# Mutations at the interface of a minibinder with KdsC

The target was the 3-deoxy-D-manno-octulosonate 8-phosphate phosphatase KdsC from Magnetococcales.

Target sequence: MMATAEPWQGTLGDKGRRIRLIALDVDGVLTDGGIYYGNAGEELKRFHVRDGLGVRLMVDAGIQVGVITARRSELVARRAKELGMTFIHQGVKDKWHCFEQQITQLNIPLEQCGFMGDDLIDLPILTRVGLATTPADGHAEVKKRVDWVAPQPGGNGAVRALADQILQLQGHWDGVLAKYDALP

Starting minibinder sequence: RYRLSLVDEDDEDVRVVRRIVRRFGIDPNRPEVIVDDDDEDGSGIVYIAIYYTKPGEDPWMIQVRYRRRR

This is the structural model for those sequences.
Amino acid sequence: MMATAEPWQGTLGDKGRRIRLIALDVDGVLTDGGIYYGNAGEELKRFHVRDGLGVRLMVDAGIQVGVITARRSELVARRAKELGMTFIHQGVKDKWHCFEQQITQLNIPLEQCGFMGDDLIDLPILTRVGLATTPADGHAEVKKRVDWVAPQPGGNGAVRALADQILQLQGHWDGVLAKYDALP
Amino acid sequence: RYRLSLVDEDDEDVRVVRRIVRRFGIDPNRPEVIVDDDDEDGSGIVYIAIYYTKPGEDPWMIQVRYRRRR
């Protein structure tokens, strides 16, 4: 879907306006959850191009954006750097502790933090964070507990839908559009 | 960067990309398959981004990391 969604209303809109930091899971959020290795030792990950621009736009707007993932992949590190992500945590056993340490280091309170996660390992963050989100194909128990379920699936627009909402709610959207209207 | 359909299959990296693209059900001869590669300091570790847009779908890319065989 290419049309801009209506901005969140009420309490959800208030939560979006407060956000200064977004942390993302990788598998099932930035990807479709597929894990791919080639027969000759290749490692592969499939990313969604529009999700990437969404992350870049949030970073350019001054929002801290990063990943927290239980897996370890050089492809994730490379993608995160390419998108200008502020923090990258891989091989994480305790996502909540990792997240808590990161936001303490940045001096950003929980109510100004959002997270997108898709599975049960994400619940400790999702049940505490100021804006809890999941893709359309997130685990059923996660969907019951988040503030917002994206209309798009993981690795196929969910992160972009979140980014567009945040950018609109925080008044960045007109500037984003003007930037691209002015390009040669 | 290069369009996959226009390059010589004799190149090792091209063969790897063509094999990967086929695994994802994409004909490597389609003109919309674009490859962007990056060789880290001659280390033999290659990073490849394969961009593809299906009609009616959002564009996506496959990142690939492998050690080149000499």
């Amino acid at each position: 879907m290419m049309a801009t969604a209506e901005p969140w209303q009420g309490t959800l809109g208030d939560k979006g306006r407060r956000i200064r930091l977004i942390a993302l899971d990788v598998d099932g959020v930035l990807t479709d959850g597929g894990i791919y290795y080639g027969n000759a030792g290749e490692e592969l990950k499939r990313f969604h191009v529009r999700d990437g621009l969404g992350v870049r736009l949030m970073v350019d707007a001054g929002i801290q954006v990063g990943v927290i993932t239980a897996r370890r992949s050089e492809l994730v590190a490379r993608r995160a750097k390419e998108l200008g992500m502020t923090f990258i945590h891989q091989g994480v056993k305790d996502k909540w502790h990792c997240f808590e340490q990161q936001i303490t280091q940045l001096n950003i309170p929980l109510e100004q933090c959002g997270f997108m996660g898709d599975d049960l390992i994400d619940l400790p963050i999702l049940t505490r964070v100021g804006l809890a989100t999941t893709p359309a194909d997130g685990h059923a128990e996660v969907k019951k507990r988040v503030d917002w379920v994206a209309p798009q699936p993981g690795g196929n627009g969910a992160v972009r839908a979140l980014a567009d909402q945040i950018l609109q709610l925080q008044g960045h959207w007109d500037g984003v559009l003007a930037k691209y209207d002015a390009l040669p | 960067r290069y369009r996959l359909s226009l390059v010589d299959e004799d190149d090792e990296d091209v063969r790897v990309v063509r094999r990967i693209v086929r695994r994802f059900g994409i004909d490597p001869n389609r003109p919309e398959v674009i490859v962007d590669d990056d060789d880290e300091d001659g280390s033999g570790i290659v990073y490849i981004a394969i961009y593809y847009t299906k009609p009616g779908e959002d564009p996506w890319m496959i990142q690939v990391r492998y050690r080149r065989r000499r």

All structures and effects on binding described here were computed, and none has been tested experimentally.

## The binder's third strand

The first variant carried I62Q. In the binder's third strand, Ile62 lay against Leu44 and Arg46 of the target. The mutation was expected to lower affinity for the target sharply, and the starting design remained the running best. No reliable complex was obtained, so the contacts of Gln62 were unknown. A polar amide may have been a poor replacement for a branched hydrocarbon that suited both a strand and the nonpolar parts of these target side chains.

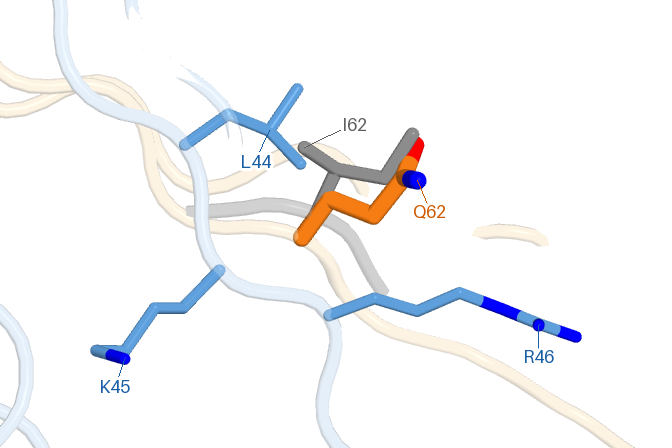
The I62Q site with target Leu44, Lys45 and Arg46, showing the old side chain in gray, the new one in orange and target residues in blue. Here and below, any dashes link polar atoms that lie close in one sampled model; only those that persist from model to model count as bonds in the text.

I62Y+R65D changed the same isoleucine together with Arg65, which made a backbone hydrogen bond to target Glu43 and rested against Glu74 and Leu75. It seemed that the pair, placed in the running best, was unfavorable to predicted binding, and it was set aside. Again the model gave no dependable arrangement. Tyrosine may have been too bulky, or aspartate repelled by the nearby target glutamates, but the two effects could not be separated.

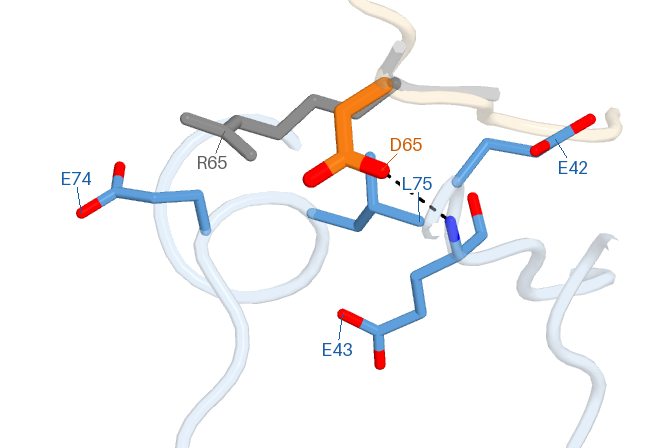
The R65D mutation with target Glu42, Glu43, Glu74 and Leu75.

R65M altered the arginine alone, at its site beside target Glu43, Glu74 and Leu75. The modeled effect on binding was a probable impairment, so Arg65 stayed. Met65 preserved the backbone bond and touched all of these residues, while binder Phe24 gained contact with target Arg46. Since contacts were retained, the loss plausibly came from removing a positive charge from acidic surroundings, although Arg65 had shown no salt bridge.

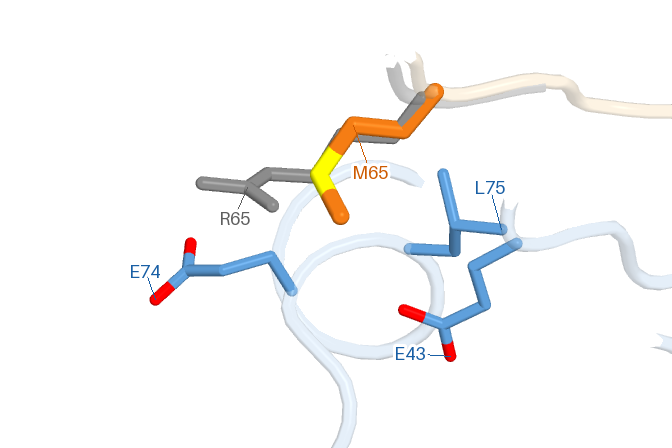
The R65M mutation with target Glu43, Glu74 and Leu75.

V64I added a methylene group to a binder valine that sat against target Leu44. This variant was predicted to perform worse than the running best and was dropped. Ile64 touched the same leucine and found no new partner. The contacts did not explain the result, though space for a larger side chain may have been limited.

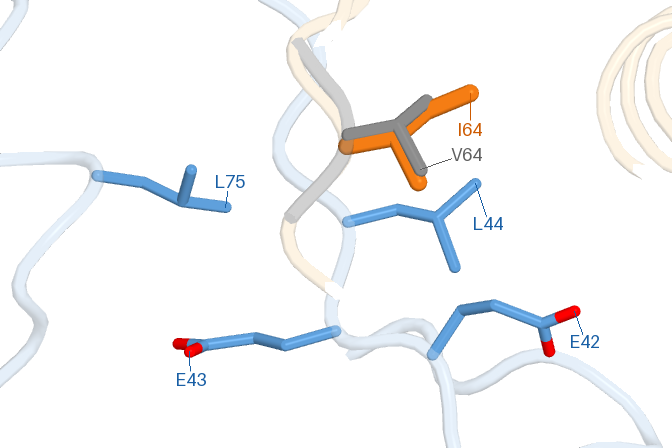
The V64I mutation with target Glu42, Glu43, Leu44 and Leu75.

## The surfaces around target Arg78 and Arg46

D38A+Q63M combined a loop mutation with a strand mutation. Binder Asp38 had formed a salt bridge with target Arg78, while Gln63 had bonded to the backbone of Lys45 and touched Phe47 and Leu75. Together the mutations were expected to raise affinity, and the variant became the running best. Ala38 made no lasting target contact, but binder Asp39 took up a salt bridge with Arg78. Met63 kept the glutamine's interactions and also reached Arg78 and Arg79. A flexible nonpolar chain may have suited this patch of rings, leucine and arginine stems, yet neither mutation could be credited individually.

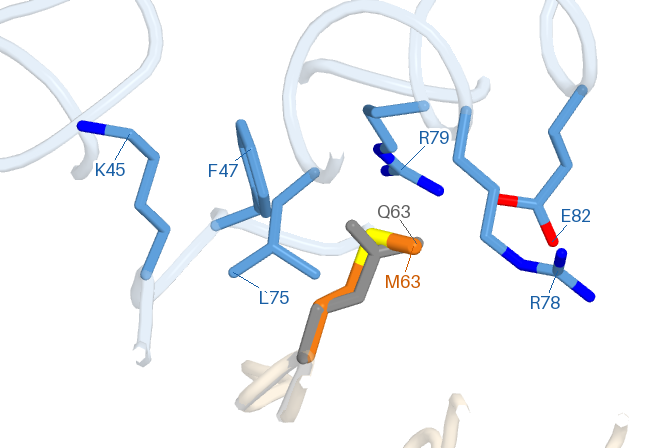
The Q63M mutation with target Lys45, Phe47, Leu75, Arg78, Arg79 and Glu82.

W60H replaced a tryptophan in the binder's third strand that had touched only target Arg46. In the model, the mutation appeared strongly favorable to binding, and it was carried forward. His60 hydrogen-bonded to Arg46 and to the backbone of Gly155, and lay against Arg46, Phe47 and His48. Binder Tyr52 also gained a hydrogen bond to Arg46. The compact imidazole, able to donate and accept hydrogen bonds, probably matched this polar site better than the large indole had.

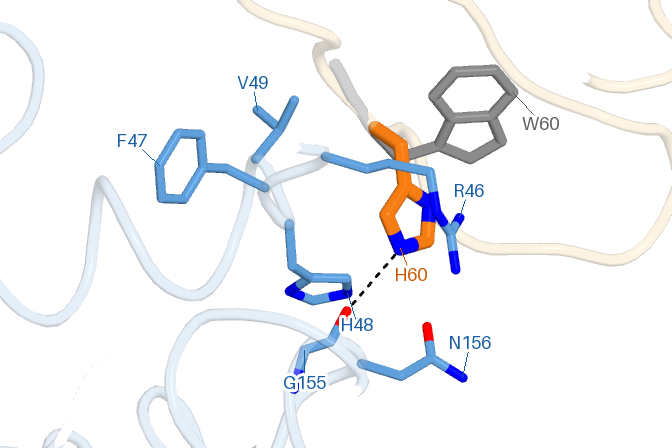
The W60H mutation with target Arg46, Phe47, His48, Val49, Gly155 and Asn156.

H60F then exchanged that histidine, with its bonds to target Arg46 and Gly155, for phenylalanine. The computed outcome was a probable impairment, and a large one, so His60 was retained. Phe60 merely rested against Arg46. Binder Tyr52 lost its bond to Arg46, and binder Asp58 lost its bond to His48 and its close packing with Arg50, although Met61 gained contact with target Val49. Taken with the tryptophan result, this suggested that an aromatic ring was insufficient and that histidine's nitrogens supported a wider polar network.

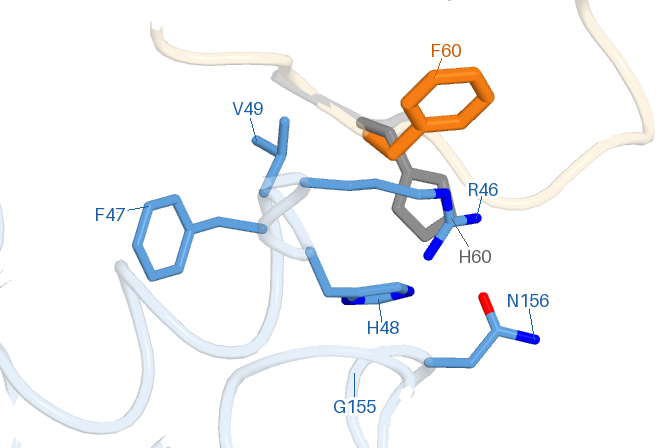
The H60F mutation with target Arg46, Phe47, His48, Val49, Gly155 and Asn156.

M63Y introduced a ring where the binder's methionine bonded to the backbone of target Lys45 and touched Leu75, Arg78 and Arg79. The variant was predicted to perform on par with the running best and was not adopted. Tyr63 kept these interactions and also met Phe47. Binder His60 gained a hydrogen bond to target Asn156 but lost contact with Phe47, and binder Arg65 parted from Glu74. The site apparently had room for a ring but offered no net reward for it.

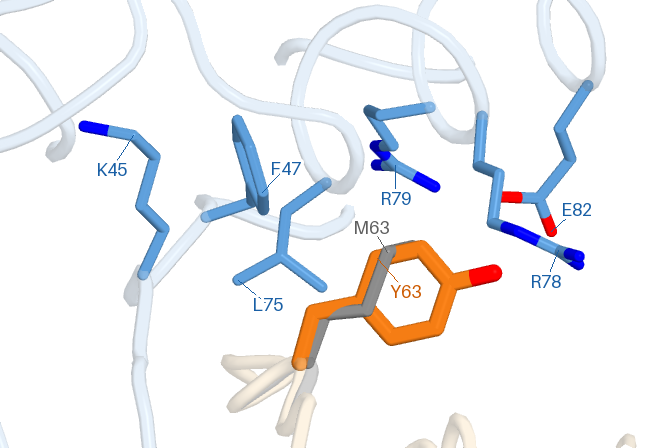
The M63Y mutation with target Lys45, Phe47, Leu75, Arg78, Arg79 and Glu82.

R19M+M63S shortened the same methionine, which lay beside target Leu75, Arg78 and Arg79, and replaced Arg19 of the binder's first helix, a salt-bridge partner of target Glu42. The pair was expected to leave affinity essentially intact, and the running best was unchanged. Met19 only grazed Glu42. Ser63 kept the backbone bond and touched Phe47 and Leu75 without reaching the arginines. Binder His60 again bonded to Asn156, and Arg65 again left Glu74. Unless the mutations offset each other, neither the salt bridge nor a long side chain at position 63 was essential, which was further reason not to credit Met63 alone for the earlier gain.

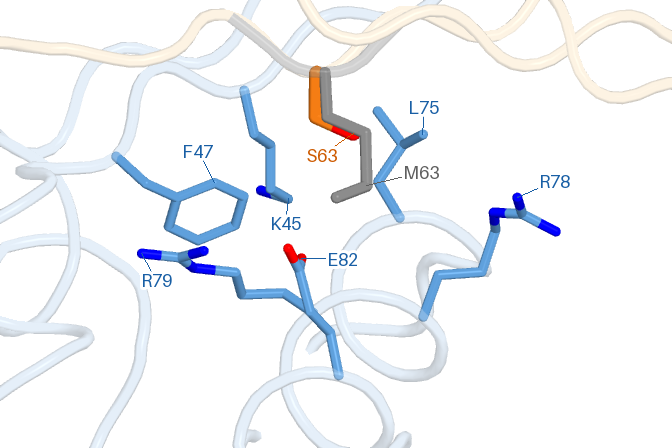
The M63S mutation with target Lys45, Phe47, Leu75, Arg78, Arg79 and Glu82.

I62P returned to binder Ile62, which in the running best rested against target Arg46. Proline here seemed highly unfavorable to predicted binding and was rejected. The complex could not be modeled with confidence. Proline lacks an amide hydrogen and restricts the backbone, so it probably distorted the strand between Met61 and Met63, whose backbones paired with the target. As with the other replacements here, the branched nonpolar side chain was also lost.

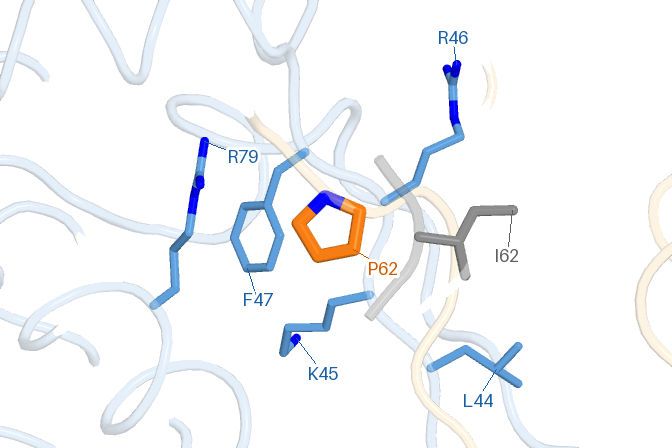
The I62P variant laid onto the earlier design's pose, with target Leu44, Lys45, Arg46, Phe47 and Arg79.

## The first helix and the ends of the paired strand

I20V trimmed an isoleucine in the binder's first helix that lay against target Leu44. The model indicated a probable improvement in binding, and the variant became the running best. Val20 still touched Leu44. Elsewhere, binder Asp36 replaced Asp39 in the salt bridge to target Arg78, binder Tyr51 lost contact with Val49, and binder Asp58 no longer nestled against Arg50. These shifts gave no clear explanation, although a smaller side chain may have let the helix settle more comfortably.

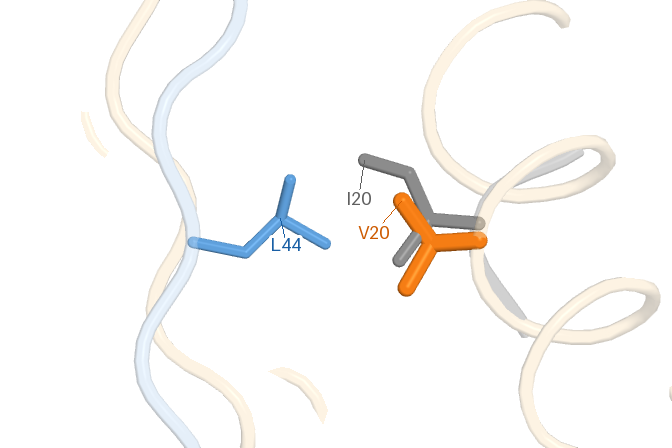
The I20V mutation with target Leu44.

Y66F removed the hydroxyl from a tyrosine at the end of the binder's third strand, beside target Glu42. The variant was predicted to perform worse than the running best, and Tyr66 was kept. Phe66 still touched Glu42, and binder Tyr51 regained contact with target Val49. No hydrogen bond was seen to break, so the cause was uncertain, but the more polar ring may have been better suited to a charged neighbor.

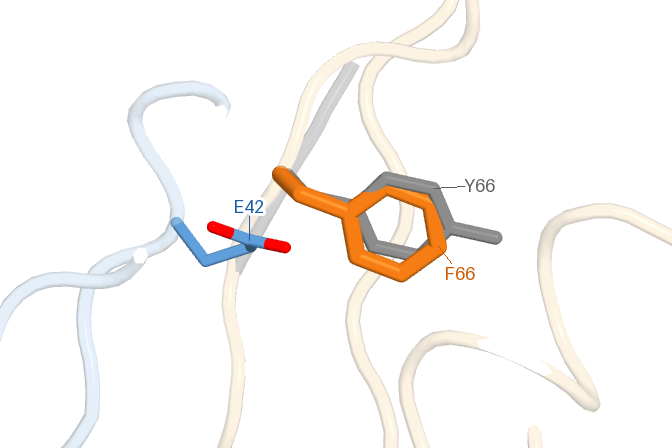
The Y66F mutation with target Glu42.

F24N replaced a phenylalanine in the binder's first helix that lay against target Tyr36 and Arg46. The mutation was expected to lower affinity and was not retained. Asn24 only brushed Tyr36 and Leu44, and binder Arg23 lost its hydrogen bond to the backbone of target Tyr37. Contact with target Phe47 passed from binder Met63 to Met61, and Tyr51 touched Val49. The small polar side chain probably could not replace the ring's broad surface, leaving the helix less well seated.

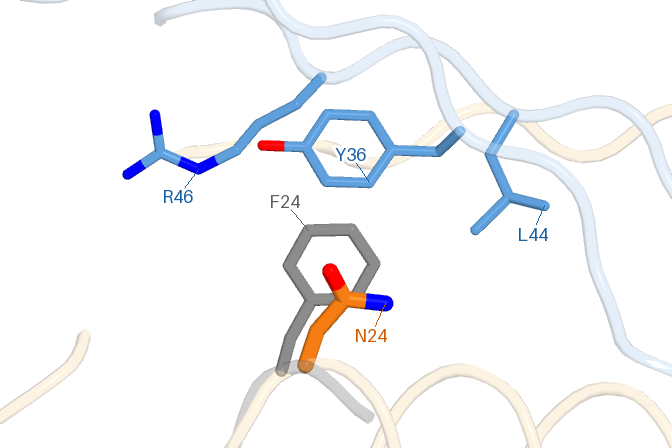
The F24N mutation with target Tyr36, Leu44 and Arg46.

D58F altered the loop before the binder's third strand, where Asp58 hydrogen-bonded to target His48 and formed a salt bridge with Arg50. It appeared strongly unfavorable to modeled binding and was discarded. Phe58 touched Arg50 and the target's Met1 and Met2 but could supply neither polar interaction. Binder His60 also lost its bond to Arg46 and its contact with Phe47. Further away, the Arg78 salt bridge returned from binder Asp36 to Asp39, and Tyr51 met Val49. Together with H60F, this suggested that Asp58 and His60 supported each other.

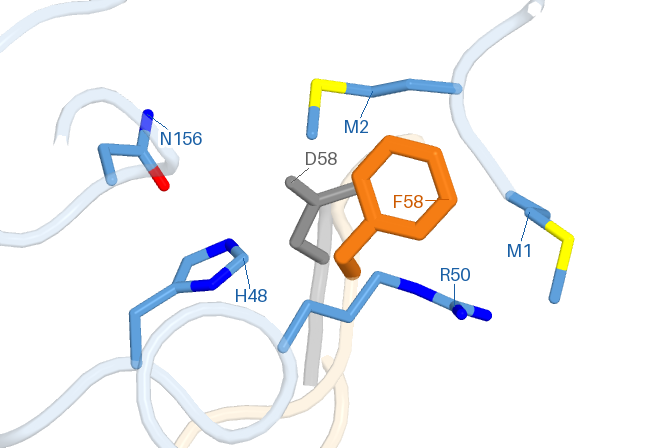
The D58F mutation with target Met1, Met2, His48, Arg50 and Asn156.

R23V+P59Y changed both the helix and that loop. Binder Arg23 had touched target Tyr36 and bonded to the backbone of Tyr37, while Pro59 had bonded to the backbone of Val49 and lain against Val49 and Arg50. The predicted result was a probable impairment, and neither mutation was kept. Val23 had no persistent target partner, and Tyr59 retained the interactions with Val49 but lost Arg50. New contacts of binder Phe24 with Leu44 and Tyr51 with Val49 evidently did not compensate. Losing either the arginine's reach or the proline's rigidity could have been responsible.

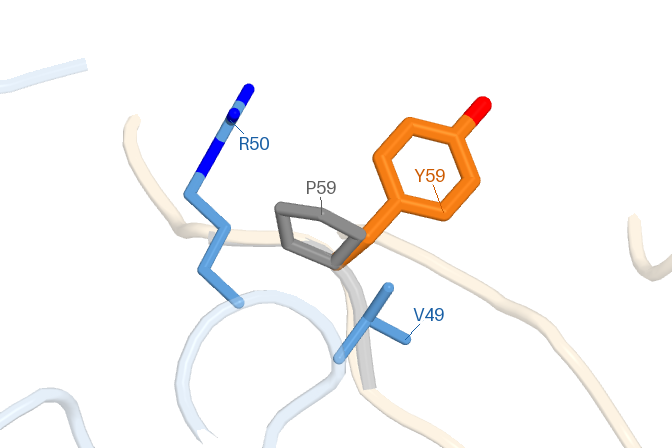
The P59Y mutation with target Val49 and Arg50.

## What the target favors

The best design overall carried I20V+D38A+W60H+Q63M. It was predicted to bind far better than the starting design, with a confidently modeled interface.

Final sequence: RYRLSLVDEDDEDVRVVRRVVRRFGIDPNRPEVIVDDADEDGSGIVYIAIYYTKPGEDPHMIMVRYRRRR

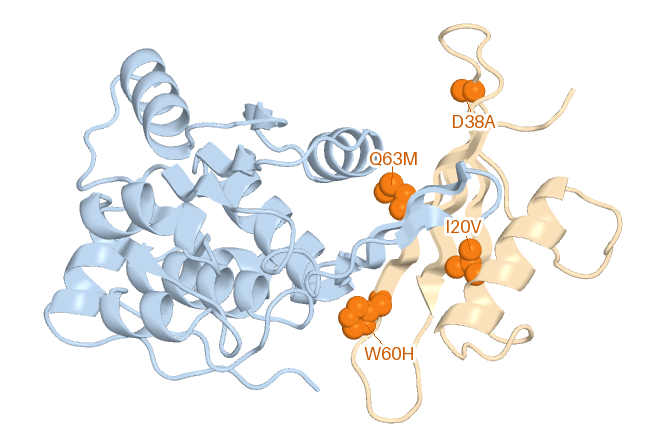
The whole final complex, with the target in pale blue, the binder in pale orange and side chains that differ from the start as orange spheres.

The predictions favored a binder that paired edge to edge with a target strand, through backbone bonds from binder positions 59, 61, 63 and 65 to target Val49, Phe47, Lys45 and Glu43. The clearest side-chain preferences were for histidine at binder position 60, bridging target Arg46 and Gly155, and aspartate at 58, facing His48 and Arg50. Phenylalanine at either position was strongly disfavored.

Around target Leu44, the models favored modest branched side chains at binder Val20, Ile62 and Val64, with the ring of Phe24 against target Tyr36 and Arg46. They also preferred binder Arg65 near the target's glutamates and Tyr66 beside Glu42. Binder Arg23 and Pro59 were worth retaining, though they had been changed only together. Position 63 appeared tolerant, and several different binder aspartates could pair with target Arg78. The changes to avoid, on these predictions, were glutamine or proline at 62, extra bulk at 20 or 64, a small polar residue at 24, and loss of the charge at 65 or the hydroxyl at 66.